Interviewer: The starting design is an 84-residue minibinder against a PAAR domain-containing protein from Burkholderia.

The target sequence is: MSQRAMICVGDTTTHGGRVLEGDASATIEGKPIAGVGHKVMCPHCKGVFPILPDAGRVIPHQINGRDTAVAGMKTACGATLIASQHAMSLDDIG

The starting binder is: RRVELEARADESGEEPVFIVREGGRRAELRELWEALPEEDRRAIAAYVRRYGRRHRVRITGEDSSPMELVRRFLALARASVAAQ

The predicted pose of the binder on its target:
């Protein structure tokens, strides 16, 4: 069962980075929910990198046409997204 | 104190099933669906048709009512089906 918390602006990565962007129209506790293509700052890799699509998703959940980011997804620099909140999560049963 | 809402599709894939858990107790609450305005029900139905067979959404709140959690789900559903 792959229940995964949604990623929001301000969430961290395994590289000590932070999510910079999200969709302002979809929030959890006032923080915009992030998706594929939203930018993540990475101090280890010294740059800003987009969130990458989750390999193996058959039909990705989307917010405003953008695949929803959940814990465990990767950025272009190879960092893994870490959720700061568990108030809203997706369970992909397909 | 802690309330959890799970939203998923019914057998037909046309409507949501709202399952509420609080203090270890579980209830399926059709009243929450029936209490929504028609416009809101249409938005949720569109979400359920697109995502409800493959995705379940879990929403947790502290000291939140079940209807408050349904409203948070509705906001997600509207943002998820806001197609061009």
């Amino acid at each position: 069962m792959s229940q995964r918390a949604m990623i929001c602006v301000g969430d961290t990565t395994t590289h000590g980075g932070r999510v910079l962007e999200g969709d302002a129209s979809a929030t959890i506790e006032g923080k915009p929910i992030a998706g594929v293509g939203h930018k993540v700052m990475c101090p280890h890799c010294k740059g800003v990198f987009p969130i990458l699509p989750d390999a193996g998703r058959v039909i990705p959940h989307q917010i405003n046409g953008r695949d929803t980011a959940v814990a465990g997804m990767k950025t272009a620099c190879g960092a893994t997204l870490i959720a700061s909140q568990h108030a809203m999560s997706l369970d992909d049963i397909g | 104190r802690r309330v959890e809402l799970e939203a998923r599709a019914d057998e037909s894939g046309e409507e949501p099933v709202f399952i509420v858990r609080e203090g270890g107790r579980r209830a399926e609450l059709r009243e929450l669906w029936e209490a929504l305005p028609e416009e809101d029900r249409r938005a949720i139905a569109a979400y359920v048709r697109r995502y409800g067979r493959r995705h379940r959404v879990r929403i947790t709140g502290e000291d939140s009512s079940p209807m408050e959690l349904v409203r948070r789900f509705l906001a997600l559903a509207r943002a998820s089906v806001a197609a061009q």

How does it sit?

Designer: Its fourth strand pairs with the target's strand, binder residues 56, 58 and 60 making backbone hydrogen bonds to target Asp91, Ser89 and Ala87. From the binder's second helix, Tyr47 and Tyr51 meet target His61, while Leu76 on the third helix rests against target Met6, Ile63 and Met88. All the structures and binding outcomes here are computed predictions, not measurements.

Interviewer: Does the binder gain or lose predicted affinity with Tyr51, Arg54 and Leu76 all changed to His?

Designer: Tyr51 and Leu76 make the contacts just described, and loop residue Arg54 touches target Ile59 and Ile93. The mutant is predicted to lose affinity. The histidines keep those contacts, though binder Ser80 loses a hydrogen bond to target Gln62. Histidine may suit Leu76's greasy surroundings poorly, but no single mutation can be blamed.

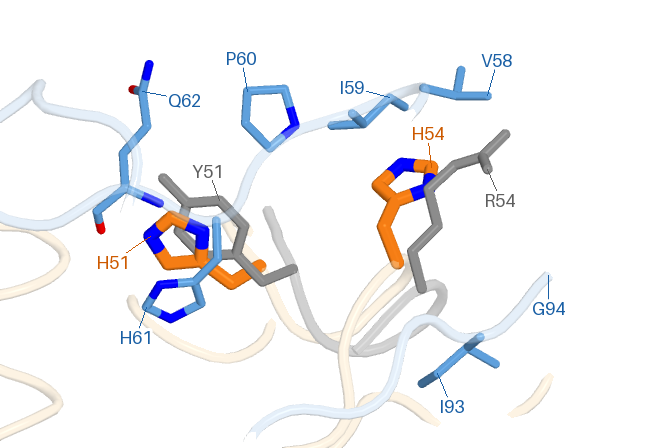
Arg54 to His and Tyr51 to His, with old side chains gray, new ones orange, and target residues, including Ile59, His61 and Ile93, blue. Each close-up shows one of several predicted models, with close polar atoms joined by dashes; the description keeps to bonds found in a majority of the models.

Interviewer: For tighter predicted binding, is it worth synthesizing Glu14 to Arg, Arg58 to Ala and Ser80 to Ala together?

Designer: Loop residue Glu14 has no lasting target contact, Arg58 hydrogen-bonds to target Gln3, and Ser80, on the third helix, bonds to the backbone of target Gln62. Probably not; predicted binding looks unchanged. Both side-chain bonds go, but Ala58 keeps the strand pairing, which suggests that the backbone matters most there.

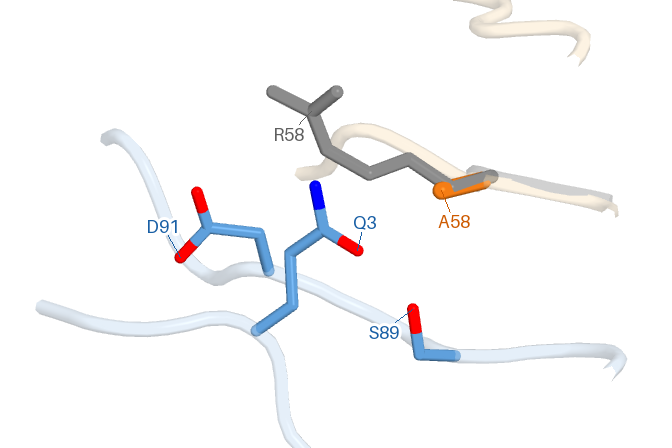
Arg58 to Ala, with target Gln3, Ser89 and Asp91.

Interviewer: Is Thr60 to Ile expected to improve binding?

Designer: Thr60 pairs through its backbone with target Ala87. Modelled binding is neither better nor worse. Isoleucine makes the same bond, and both residues are beta-branched, a shape that suits strands. The starting design remains the baseline.

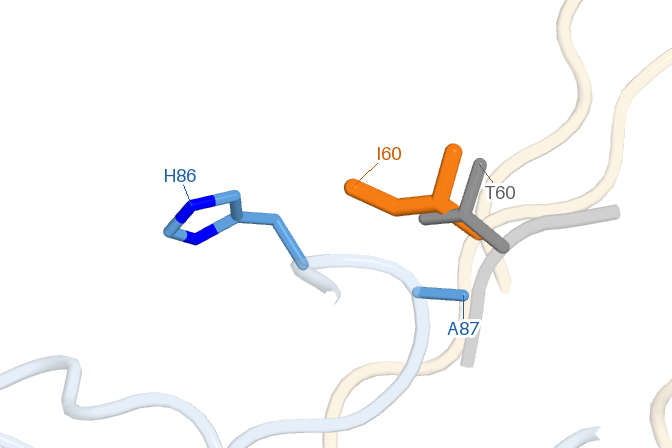
Thr60 to Ile, with target His86 and Ala87.

Interviewer: Is computed affinity gained or lost with His55 to Thr, Thr60 to Ile and Ser80 to Ala?

Designer: His55, on the fourth strand, bonds to the backbone of target Ile59 and touches target His61 and Leu90; the other two bond to target Ala87 and Gln62. Predicted affinity rises, and this becomes the baseline. Thr55 keeps only the Leu90 contact, Ile60 stays paired, and Ala80 just grazes the target. Elsewhere some contacts drop away, while binder Arg8, Tyr51 and Arg56 gain packing against target Ile93, Pro60 and Asp91, respectively. The interface may settle differently around threonine, but that mutation is not isolated, so the credit goes to the set.

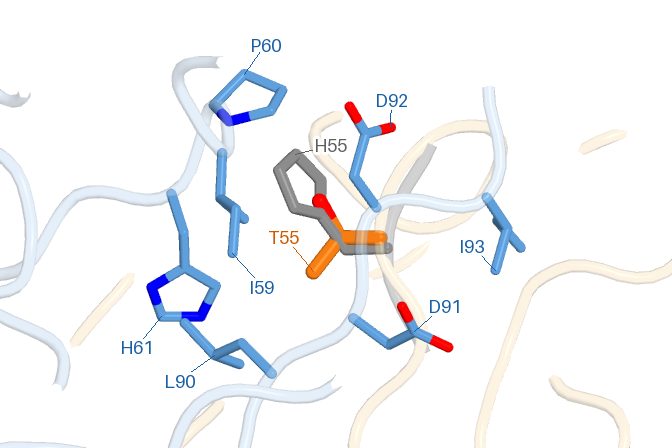
His55 to Thr, with target residues including Ile59, Pro60, His61 and Leu90.

Interviewer: Would Ala79 to Arg be worth making?

Designer: Ala79, on the third helix, now lies against target Ala26. No, it is expected to bind worse. Arginine keeps that contact and adds a hydrogen bond to the backbone of target Ser25, so the contacts don't explain the loss. Confining a long, charged side chain may cost more than the bond returns.

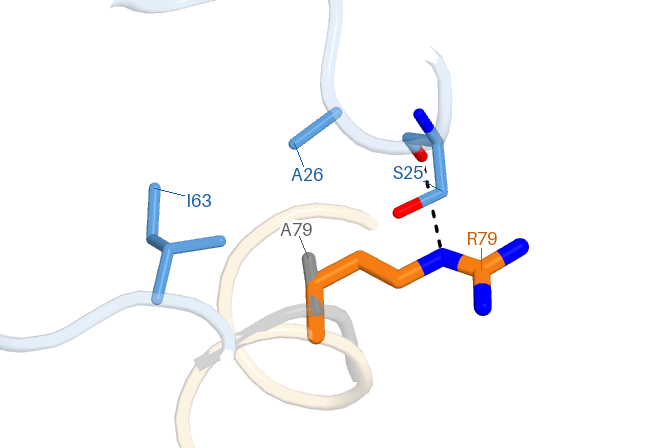
Ala79 to Arg, with target Ser25, Ala26 and Ile63.

Interviewer: Is Ala80 to Gln an improvement?

Designer: Ala80 only brushes target His61, Gln62 and Ile63. No, the prediction is a regression. Glutamine restores the bond that serine made to the Gln62 backbone, but binder Leu76 comes away from target Met6. The larger side chain may disturb how the helix sits.

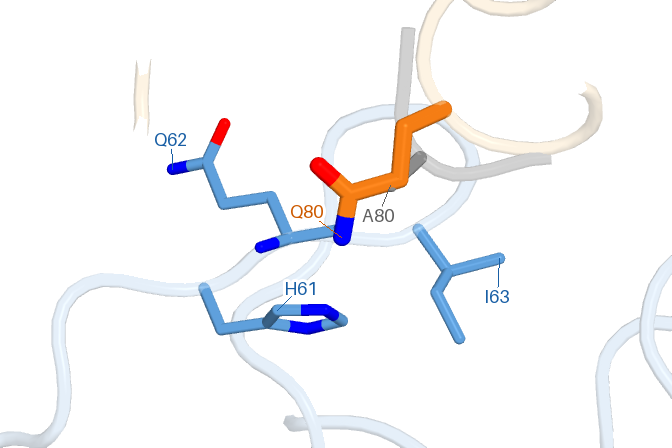
Ala80 to Gln, with target His61, Gln62 and Ile63.

Interviewer: Tell me whether Arg72 to Glu gains or loses modelled affinity.

Designer: Arg72, also on the third helix, makes glancing contact with target Met88. The mutant loses affinity in the prediction. Glutamate is just as peripheral, and contacts are even added elsewhere, such as binder Val57 against target Leu90. The reversed charge may be responsible, but the contacts offer no explanation.

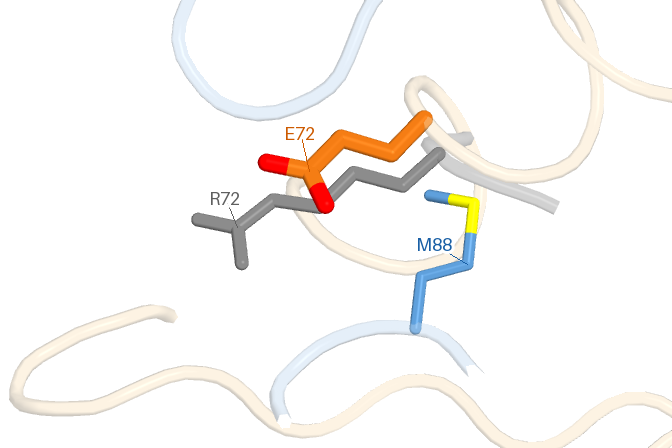
Arg72 to Glu, with target Met88.

Interviewer: Should I synthesize the mutant with Arg54 to Lys, Leu76 to Asn and Ala79 to Ile?

Designer: In the baseline, Arg54 touches target Pro60, Ile93 and Gly94, Leu76 rests on target Met6 and His61, and Ala79 meets target Ala26. No, it is predicted to bind far worse. It has no reliable placement on the target, so new contacts can't be read. A short, polar asparagine replacing leucine is a plausible cause, though the others may contribute.

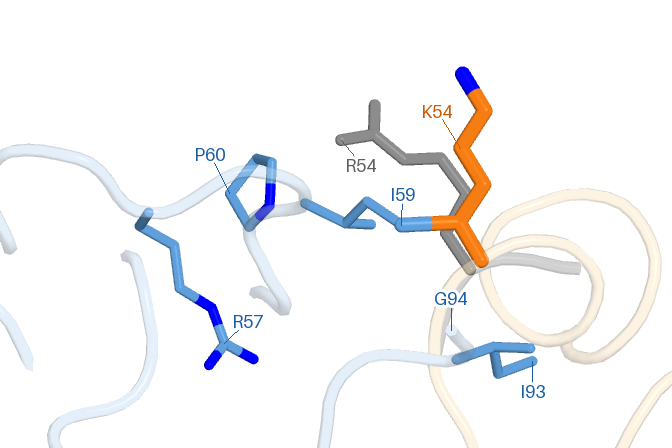
Arg54 to Lys, with target Arg57, Ile59, Pro60, Ile93 and Gly94.

Interviewer: Does Ser64 to Ala make for better computed binding?

Designer: Ser64 sits in a loop, without persistent target contact. Yes, it is a predicted improvement, and it joins the baseline. Alanine makes no steady contact either, so the interface doesn't account for it. Perhaps it favors a loop shape that positions the neighboring strand and helix.

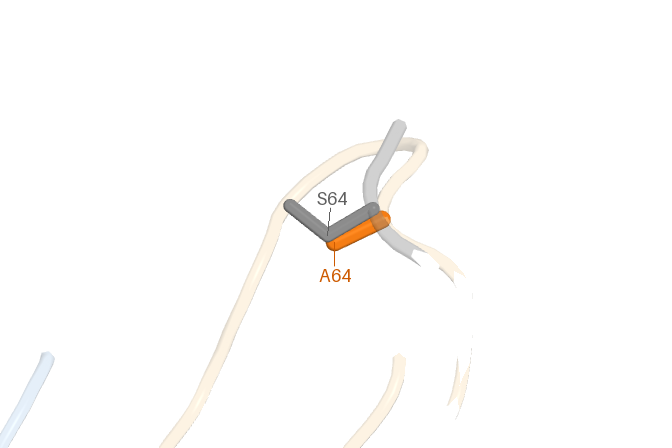
Ser64 to Ala, with no target residue near enough to draw.

Interviewer: Which way is affinity expected to go with Arg54 to Thr, Val57 to Tyr and Ala79 to Tyr?

Designer: Arg54 touches target Pro60 and Ile93, close to the like charge of target Arg57. The binder's Val57, on the pairing strand, skims target Ser89 and Leu90, and Ala79 meets target Ala26. Computed affinity falls sharply, and the bound arrangement is uncertain. The tyrosines may be too bulky, but their effects can't be separated from the loss of arginine.

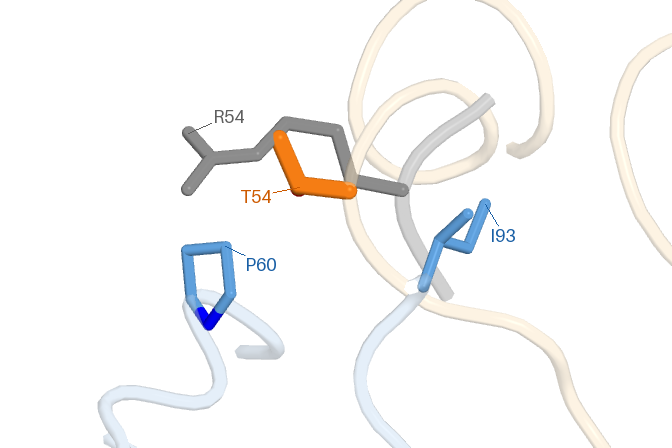
Arg54 to Thr, with target Pro60 and Ile93.

Interviewer: If I want a mutant predicted to bind more tightly, is Tyr51 to Gln worth making?

Designer: Tyr51 lies against target Pro60 and His61 and bonds to the backbone of target Gln62. No, it is expected to bind far worse. Glutamine keeps the hydrogen bond and the His61 contact but loses Pro60. Packing also goes between binder Arg54 and target Pro60, and between binder Leu76 and target Met6. The broad aromatic ring seems to supply something the hydrogen bond alone cannot.

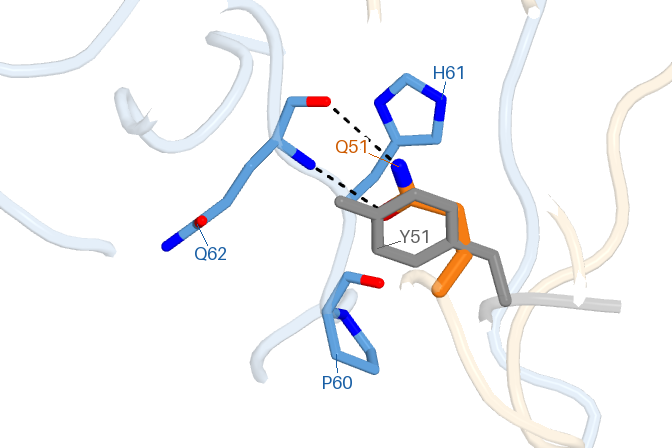
Tyr51 to Gln, with target Pro60, His61 and Gln62.

Interviewer: Do Tyr47 to Phe, Tyr51 to Phe and Ala82 to Glu add up to an improvement?

Designer: Both tyrosines touch target His61; Tyr47 hydrogen-bonds to it, and Tyr51 to target Gln62. Ala82, on the third helix, has no stable contact. No, this is a large predicted regression, with no trustworthy model of the complex. Phenylalanine keeps the ring but lacks the hydroxyl, so those bonds may matter too, although the glutamate could share the blame.

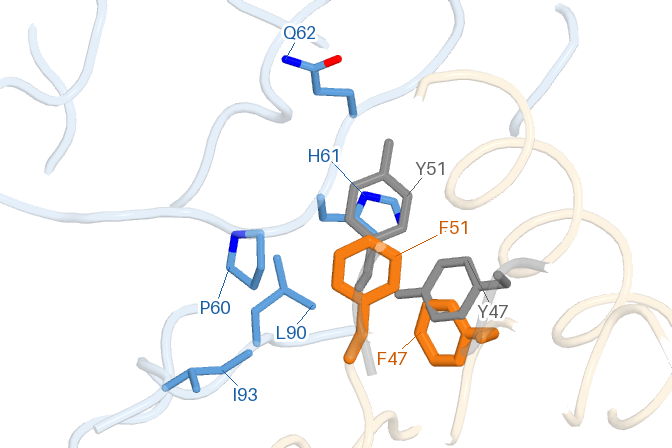
Tyr51 to Phe and Tyr47 to Phe, with target Pro60, His61, Gln62, Leu90 and Ile93.

Interviewer: Does Leu76 to Gln raise or lower predicted affinity?

Designer: Leu76 nestles among target Met6, His61 and Met88. Modelled affinity drops a long way. Glutamine hydrogen-bonds to His61 and still reaches Met88, but loses Met6. This methionine-lined patch appears to want a nonpolar partner, which also fits the poorer mutants carrying histidine or asparagine here.

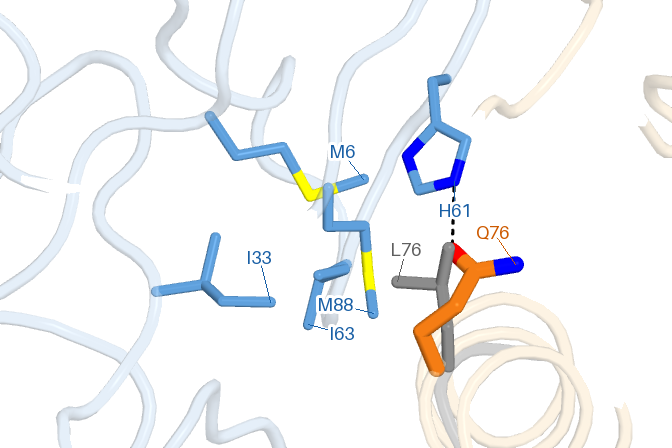
Leu76 to Gln, with target Met6, Ile33, His61, Ile63 and Met88.

Interviewer: Is the combination of Arg56 to Asp, Arg58 to Glu and Ile59 to Val worth synthesizing?

Designer: All three lie on the pairing strand. Arg56 forms a salt bridge with target Asp91 and touches target Ile93, Arg58 bonds to target Gln3, and the binder's Ile59 leans on target Met88. No, predicted binding is far worse, and no dependable pose emerges. Acidic side chains near Asp91 could turn attraction into repulsion, and valine offers less packing surface, but neither effect is isolated.

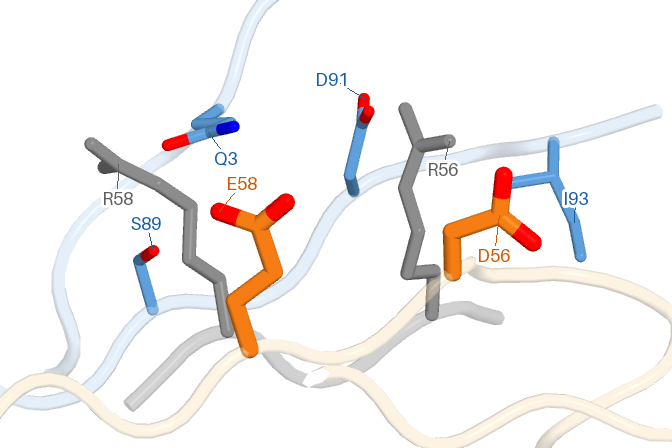
Arg58 to Glu and Arg56 to Asp, laid onto the baseline's pose, with target Gln3, Ser89, Asp91 and Ile93.

Interviewer: Is modelled binding improved by Arg56 to Leu, Ile59 to Tyr and Ala79 to Met?

Designer: The old residues' main target partners are Asp91, Met88 and Ala26, respectively. No, the computed result is a large regression, and the binder can't be placed with confidence. Leucine cannot form the salt bridge, and tyrosine and methionine may crowd their sites. Any of these could be the cause.

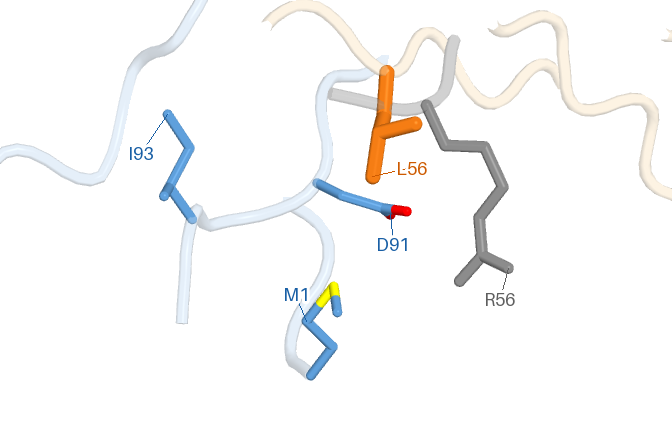
Arg56 to Leu, with target Met1, Asp91 and Ile93.

Interviewer: Is Ala45 to Leu expected to gain or lose affinity?

Designer: Ala45, on the second helix, has no regular contact with the target. The mutant is predicted to gain affinity and becomes the baseline. Leucine also stays off the target, while binder Thr55 gains a hydrogen bond to the backbone of target Pro60. The effect is presumably indirect, perhaps through the binder's own packing.

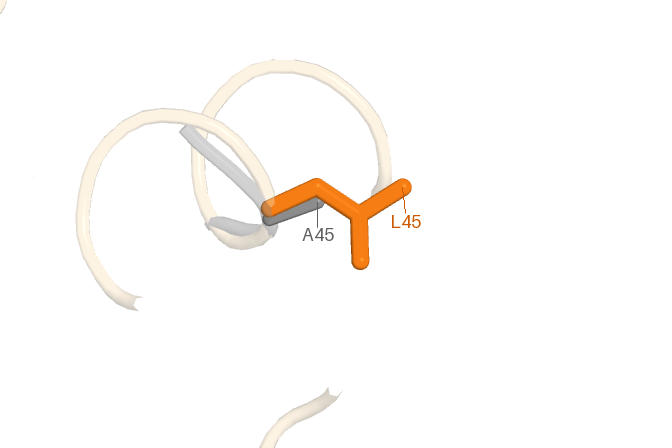
Ala45 to Leu, with no target residue near enough to draw.

Interviewer: Which design comes out best overall?

Designer: The one carrying Ala45 to Leu, His55 to Thr, Thr60 to Ile, Ser64 to Ala and Ser80 to Ala. It is predicted to bind far better than the start, with a confidently modelled interface.

Its sequence is: RRVELEARADESGEEPVFIVREGGRRAELRELWEALPEEDRRAILAYVRRYGRRTRVRIIGEDASPMELVRRFLALARAAVAAQ

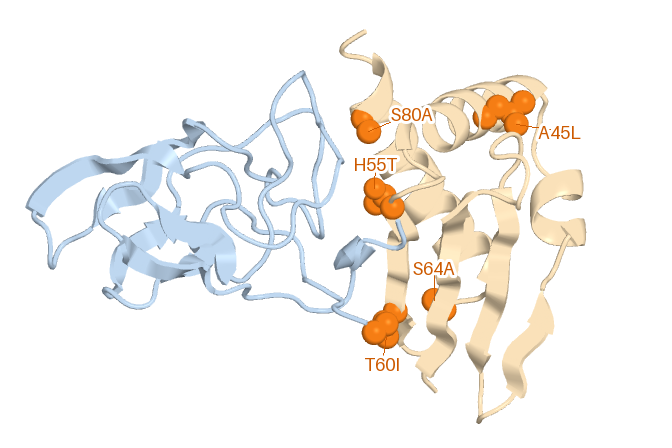
The whole final complex, with the target pale blue, the binder pale orange, and side chains that differ from the start as orange spheres.

Interviewer: So what does this target want from a binder?

Designer: The predictions favor a strand paired along target Ala87 to Asp91, with binder Arg56 opposite Asp91 and binder Ile59 against target Met88, though the evidence for both comes from combined mutations. Binder positions 58 and 60 seem to work mainly through their backbones. Around target Pro60, His61 and Gln62, the favored partners are tyrosines at binder positions 47 and 51, most clearly 51. Target Met6 and Met88 call for a nonpolar side chain like Leu76.

The predictions also favor compact residues at binder positions 55, 79 and 80, and Leu45 and Ala64 away from the interface. They disfavor polar residues at 76, losing the ring at 51, bulk at 79 or 80, glutamate at 72 and, less certainly, acids along the pairing strand. An extra hydrogen bond is not expected to make up for lost packing.